# Antibody Fv variants against a CBS domain-containing protein

The target was a CBS domain-containing protein from Haloarculaceae.

Target sequence: MTETAVEEIMTTPVLTVAPDETLSDAAWAMRDTAIKSVAVIDADCEPVGILTSTDFVQLAADDVDPSETTVEERMTTTVETIGPDATVSEAATYLLDSGFNHIPVVDGDVVGILTTTDILRHTASTAPA

Starting Fv, with heavy (HC) and light (LC) chains each numbered sequentially: VH: EVQLVESGGGLVQPGRSLRLSCTASGFSVKHHFMDWVRQAPGKGLEWVAEIQSIYDDSHTEYAESVKGRFTISRDDSKSIVYLQMNSLRTEDTALYYCTRIRQLISGRRTIYWMSVWGKGTTVTVSS VL: DIQMTQSPSSVSASVGDRVTITCRASQSISGVLNWYQQKPGKAPKLLIYKASSLFSGVPSRFSGSGSGTDFTLTISSLQPEDFASYFCQQTYSYPWTFGGGTKVEME

Computed backbone of the complex, before any changes:
Amino acid sequence: MTETAVEEIMTTPVLTVAPDETLSDAAWAMRDTAIKSVAVIDADCEPVGILTSTDFVQLAADDVDPSETTVEERMTTTVETIGPDATVSEAATYLLDSGFNHIPVVDGDVVGILTTTDILRHTASTAPA
Amino acid sequence: EVQLVESGGGLVQPGRSLRLSCTASGFSVKHHFMDWVRQAPGKGLEWVAEIQSIYDDSHTEYAESVKGRFTISRDDSKSIVYLQMNSLRTEDTALYYCTRIRQLISGRRTIYWMSVWGKGTTVTVSS
Amino acid sequence: DIQMTQSPSSVSASVGDRVTITCRASQSISGVLNWYQQKPGKAPKLLIYKASSLFSGVPSRFSGSGSGTDFTLTISSLQPEDFASYFCQQTYSYPWTFGGGTKVEME
């Protein structure tokens, strides 16, 4: 477990969007690919946020029009990153300490997103029966 | 520093084979779409082939003009992309660039572009 | 395959001139078009993606417009470093295709 690299278990392929894209277009891409989160990248391709399916629940609760609202207005804006060769233990420690459920995985560009669900799935698949 | 360096070009006779290499530094090729683009002397750019990331099952795409003759592949441990060129023709004469692709979802479409380019390696096919 | 027709094939211009280059796709590509600059002996560099989005570090004198089949790259006031070849590229569908190029050269 502690020797497993993040790249082996992370969510792929990654969806990426610009901050000025509409929530409606992001939702369409997420539904079309069945992916529950999106990395938001700026013009320099640096990660600036994450948007998740849970954010759309809040959007609905706030009665917001997703076709007139941008990703940057609703994304989580404080984004730390991790390398694909980092260990699952390092990633788990970060997610526990930060309280985040997602971290972008970066190798020059964003290449994946690691989630607490990915870690749990991995742990379950490697546990004794 | 992100860099791509192509090698393996040269002068070959029609019908022969040649393998190009693209060595990447500063990133791992297995995480990215990697493409070959060629430019005949004094001509425009022509897309040749693509190998997608390990997360896309390393799917490959080819231009119709090279399909069946060229094979793109990679060595993930060495971060090298290859182009195996068989049954070479005079029209394959060109400077061959290796490129790294970036992508972005915009307006329900994926937008792709060649973000990093090497300096190219020259292939001349002549009798 | 989607053919990209680029015009003019060359243009002679002076520093300070406004230069306009056009690119026409053989079918609608929904604005999925890139512009590249290539200086002699160098690899191409991205200027614009998605028809009109300026890539990071590219001077604001470059602008792109168009949708559907007709696209334009404009250099509002040509600078000495802008003498180069310019290529459009569609990435709407495989195979990716480029325009034939436009050489911008000193008058």

None of these antibodies was made or assayed, so every structure and outcome below is a computed prediction.

## 1. HC H32Y

The replacement H32Y in CDR-H1 ranked worse than the starting design, which remained the incumbent, or best design so far. HC His32 had hydrogen-bonded to both the backbone and side chain of target Asp107 and rested against target Asp109. The tyrosine could not be placed reliably, so its contacts were unknown. Its longer ring may have fitted poorly against this acidic loop.

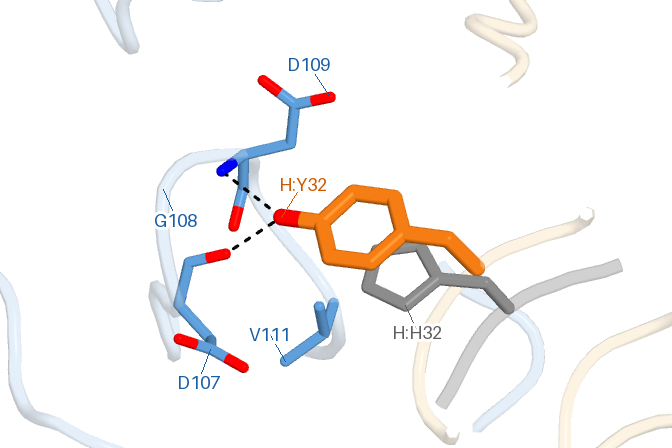
HC H32Y near target Asp107 and Asp109, with the old side chain in gray, the new one in orange and target residues in blue. Dashes in these pictures mark polar contacts in a single prediction; the discussion ignores those that don't recur across predictions.

## 2. HC Y55H

In CDR-H2, Y55H gave a predicted loss. HC Tyr55 had lain against Met10 and Thr12 in a target loop, whereas the position of the histidine was uncertain. A smaller, more polar ring would plausibly cover the methionine and threonine less well. Tyrosine was retained.

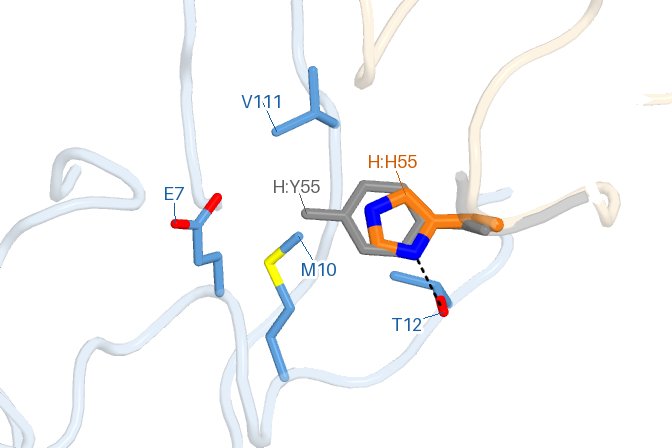
HC Y55H with target Glu7, Met10, Thr12 and Val111.

## 3. HC R108M

Computed binding went down with R108M in CDR-H3. HC Arg108 had met a target helix, forming a salt bridge with Asp25 and packing against both that residue and Trp28. No dependable geometry emerged for methionine. Although long and flexible, it has no charge, so loss of the salt bridge was a likely cause. Arginine stayed.

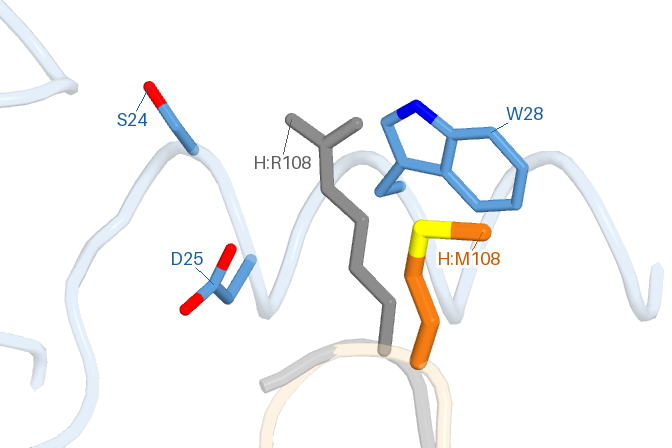
HC R108M beside target Ser24, Asp25 and Trp28.

## 4. HC W113Y

The CDR-H3 replacement W113Y was predicted to destabilize the complex and was dropped. HC Trp113 had only grazed target Cys45, and the tyrosine's placement was unresolved, so the contacts did not explain the loss. The large indole may have helped to support the antibody's own loop.

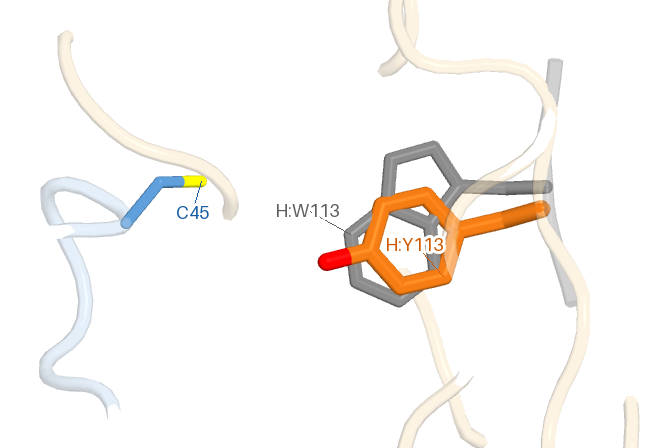
HC W113Y near target Cys45.

## 5. LC F55N

With F55N in CDR-L2, the variant ranked about the same as the incumbent. LC Phe55 had brushed target Ala43, and asparagine made similarly faint contact with target Ala43 and Asp44. Elsewhere, packing was lost between HC Arg108 and target Asp25, and between LC Ser56 and target Asp44. Neither these contacts nor the aromatic ring appeared decisive, and the incumbent stood.

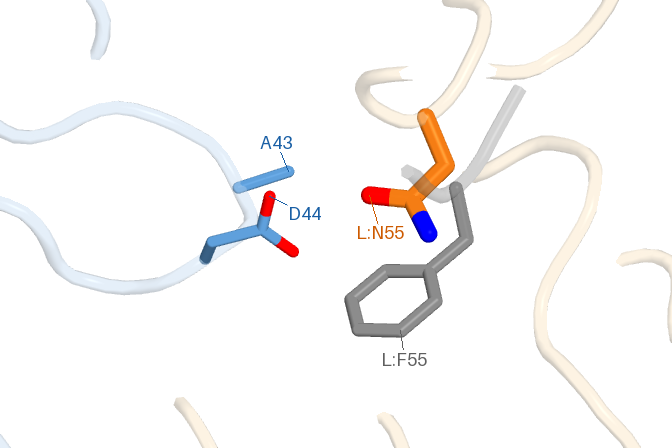
LC F55N with target Ala43 and Asp44.

## 6. HC D56Y

The replacement D56Y in CDR-H2 produced a large predicted gain, and this variant became the incumbent. HC Asp56 had made no lasting contact with the target, whereas tyrosine packed against target Pro13. Aromatic faces pair well with proline rings, and this new nonpolar contact was the likeliest source of the gain.

HC Arg102 also acquired a hydrogen bond to the backbone of target Cys45. Meanwhile, HC His32 lost its bond to the side chain of target Asp107, and HC Arg108 no longer packed against target Asp25. The outcome reflected the balance of these changes.

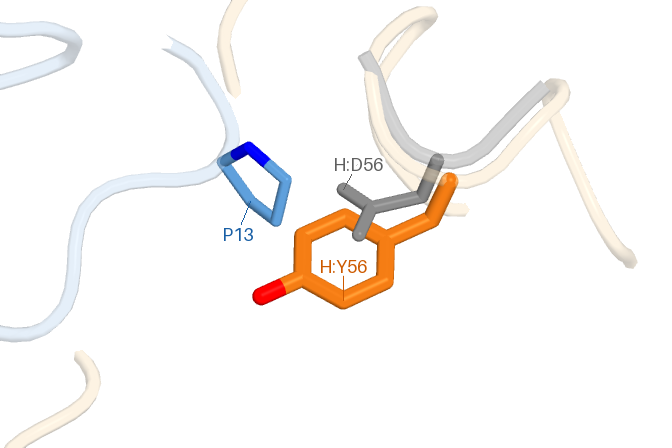
HC D56Y beside target Pro13.

## 7. HC Y56H

At the same position, Y56H was expected to reduce affinity. Histidine only skimmed target Pro13, where tyrosine had packed against it. HC His32 recovered its hydrogen bond to the side chain of target Asp107, but this did not compensate. The comparison supported the inference that covering the proline mattered more, and HC Tyr56 was carried forward.

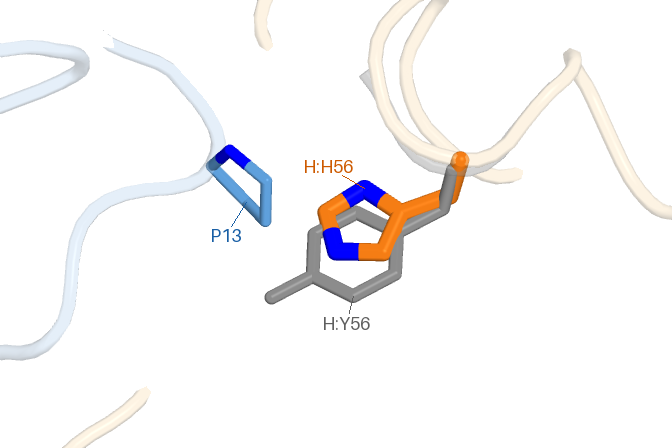
HC Y56H beside target Pro13.

## 8. HC R100Y

Computed binding was essentially unchanged by R100Y in CDR-H3. HC Arg100 had formed a salt bridge with target Asp109. Tyrosine instead lay against that aspartate and hydrogen-bonded to its backbone and side chain. A neutral residue could apparently make up for a lost charge pair through other interactions, but without a clear advantage it was not adopted.

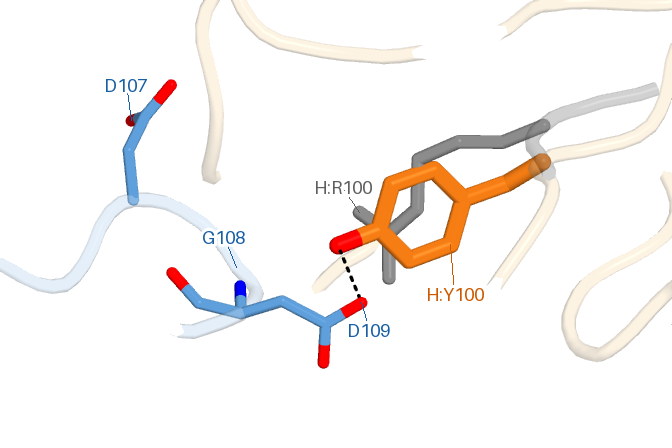
HC R100Y with target Asp107, Gly108 and Asp109.

## 9. HC Y55L

A large predicted loss followed Y55L in CDR-H2. In the incumbent, HC Tyr55 contacted target Pro13 as well as Met10 and Thr12. Leucine could not be modelled with confidence. Since both a small polar ring and a branched aliphatic group had fared worse here, neither aromaticity nor hydrophobicity alone seemed sufficient. The site probably suited the reach and broad, flat face of tyrosine, which was kept.

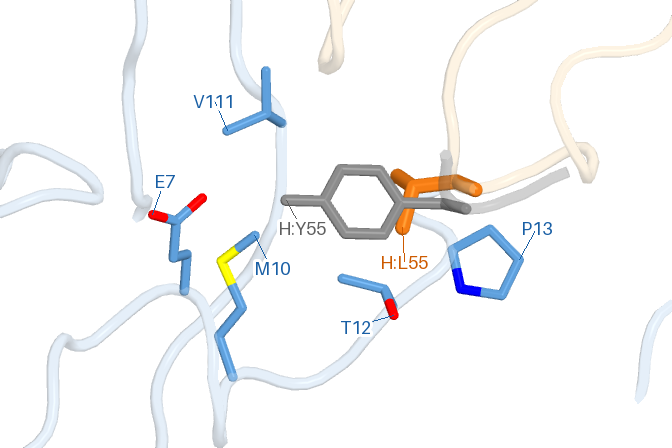
HC Y55L near target Met10, Thr12 and Pro13.

## 10. HC S115K

The CDR-H3 replacement S115K was predicted to stabilize the complex, and it joined HC Tyr56 in a new incumbent. Serine had no persistent target contact. The longer lysine formed a salt bridge with target Asp109 and packed against both that residue and target Cys45. Its hydrocarbon stem and charged tip plausibly suited a patch that was partly nonpolar and partly acidic.

Elsewhere, HC Arg102 shifted its hydrogen bond from the backbone of target Cys45 to that of target Val110, and HC His32 lost its packing against target Asp109.

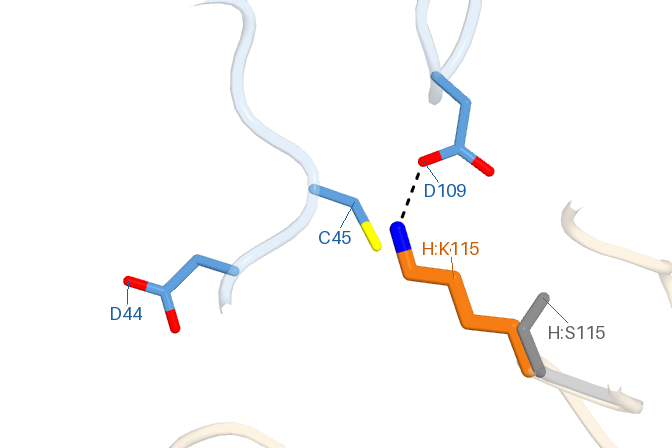
HC S115K with target Asp44, Cys45 and Asp109.

## 11. HC R102V

Computed binding went up with R102V in CDR-H3, and the variant became the incumbent. HC Arg102 had packed against target Cys45 and Asp109, formed a salt bridge with the latter, and hydrogen-bonded to the backbone of target Val110. Valine kept only the contact with target Cys45.

The contacts alone therefore did not explain the gain. With HC Arg100 and Lys115 already paired with target Asp109, another positive charge may have been crowded or costly to strip of water. A compact valine would avoid those costs while still meeting the cysteine.

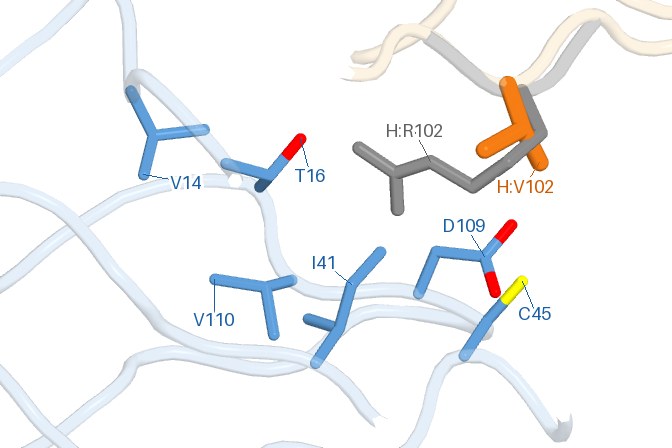
HC R102V with target Ile41, Cys45, Asp109 and Val110.

## 12. HC G107R

The variant carrying G107R in CDR-H3 ranked level with the incumbent. HC Gly107 had hydrogen-bonded to target Glu21 through its backbone, and arginine preserved that bond without adding a side-chain contact. LC Lys50 gained a salt bridge with target Asp20, to no evident net benefit. Merely placing a positive charge near acidic residues was not enough, and glycine remained.

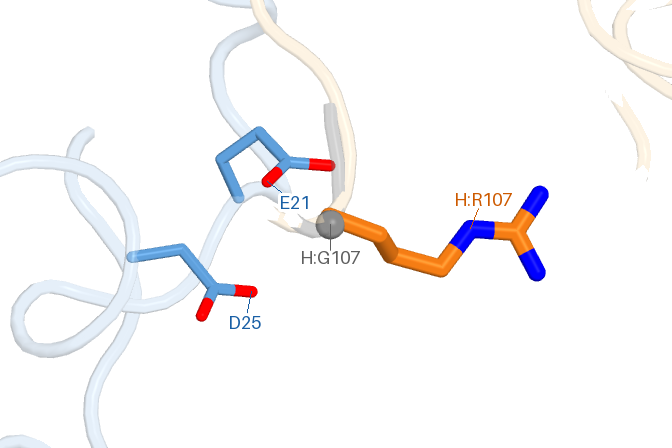
HC G107R near target Glu21 and Asp25.

## 13. HC G107N

The replacement G107N was predicted to be neutral and was not carried forward. Asparagine made the same backbone hydrogen bond to target Glu21. The similar rankings of glycine, arginine and asparagine suggested that this position contributed through its main chain and depended little on its side chain.

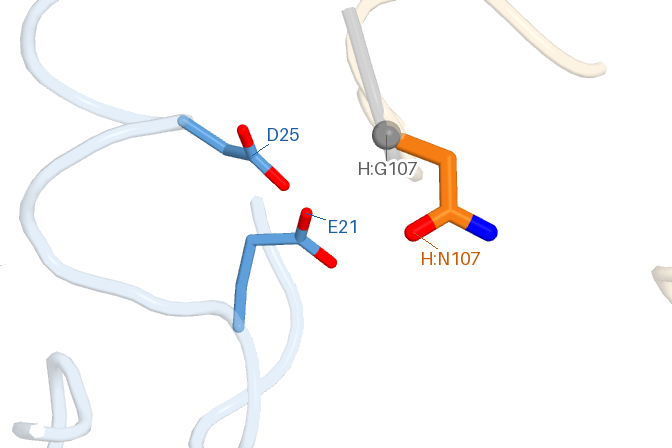
HC G107N near target Glu21 and Asp25.

## 14. HC I105F

Little change in affinity was expected from I105F in CDR-H3. HC Ile105 had made a main-chain hydrogen bond with the backbone of target Thr16 and nestled against target Val17 and Ala29. Phenylalanine kept these interactions and also reached target Leu15 and Trp28. The site evidently accommodated either hydrophobic residue, but the wider contact brought no predicted gain, so isoleucine stayed.

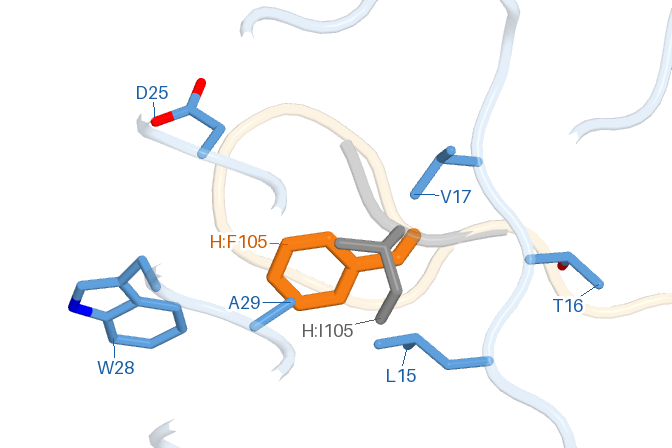
HC I105F with target Leu15, Thr16, Val17, Trp28 and Ala29.

## 15. HC K115A

The CDR-H3 variant K115A ranked worse. Alanine made no sustained target contact, giving up the lysine's salt bridge to target Asp109 and its packing against target Cys45 and Asp109. This agreed with the earlier comparison with serine, and HC Lys115 was retained. Both short residues lacked charge as well as reach, however, so those two contributions could not be separated.

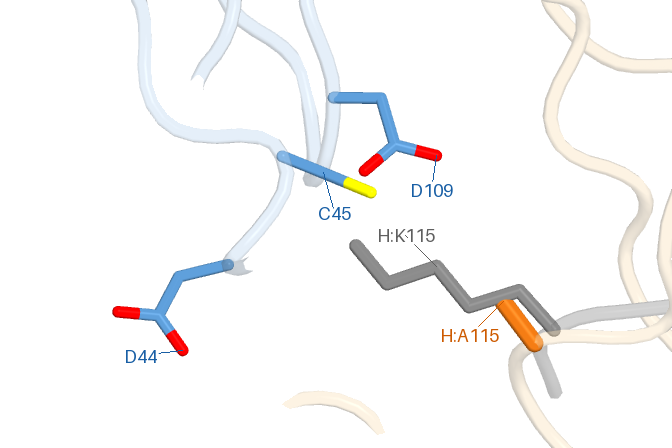
HC K115A with target Asp44, Cys45 and Asp109.

## 16. LC S56F

In CDR-L2, S56F left computed binding about where it was. LC Ser56 had touched target Ala43 and Asp44 and hydrogen-bonded to the aspartate. Phenylalanine retained only packing against target Asp44. Either the hydrogen bond contributed little or the larger ring offset its loss. The incumbent was unchanged.

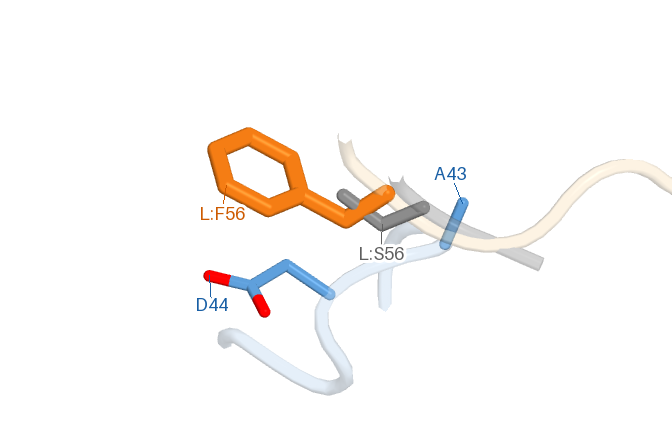
LC S56F beside target Ala43 and Asp44.

## The best-ranked design

The overall best design carried HC D56Y, R102V and S115K with an unaltered LC, and it ranked far better than the start. Its interface was predicted with confidence.

Final sequence: VH: EVQLVESGGGLVQPGRSLRLSCTASGFSVKHHFMDWVRQAPGKGLEWVAEIQSIYYDSHTEYAESVKGRFTISRDDSKSIVYLQMNSLRTEDTALYYCTRIVQLISGRRTIYWMKVWGKGTTVTVSS VL: DIQMTQSPSSVSASVGDRVTITCRASQSISGVLNWYQQKPGKAPKLLIYKASSLFSGVPSRFSGSGSGTDFTLTISSLQPEDFASYFCQQTYSYPWTFGGGTKVEME

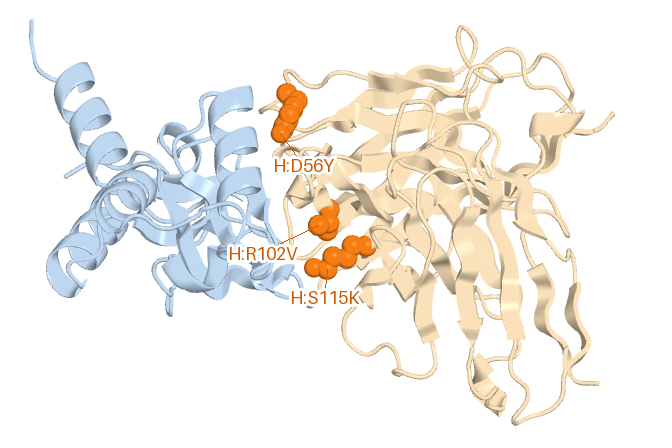
The whole final complex, with the target in pale blue, the binder in pale orange and the side chains changed from the start as orange spheres.

## What this target wants from a binder

At the target loop bearing Met10, Thr12 and Pro13, the predictions favored tyrosines at both HC 55 and HC 56. Around target Cys45 and Asp109, they favored a long, positive lysine at HC 115 and, with that lysine present, a compact valine at HC 102. HC 100 could engage target Asp109 with either arginine or tyrosine. Also preferred were HC His32 at target Asp107, HC Arg108 at target Asp25 and Trp28, and HC Trp113, which packed against target Cys45 in the final model.

CDR-H3 further held target Thr16 and Glu21 through hydrogen bonds, largely from its backbone, while hydrophobic HC Leu104 and Ile105 lay against the target strand around Val17. In CDR-H1, HC Lys30 paired with target Glu7, and HC His31 bonded to target Glu7 and Asp107. HC 30, 31 and 104 were never varied, so their importance was inferred from contacts alone. HC 105, HC 107, LC 55 and LC 56 tolerated the replacements tried without improving.

The predictions argued against histidine or leucine at HC 55, aspartate or histidine at HC 56, tyrosine at HC 32 or HC 113, methionine at HC 108, and short side chains at HC 115. Overall, they favored broad aromatic cover near target Pro13 and positive charges that reached an acidic partner, apparently without too many converging on the same one.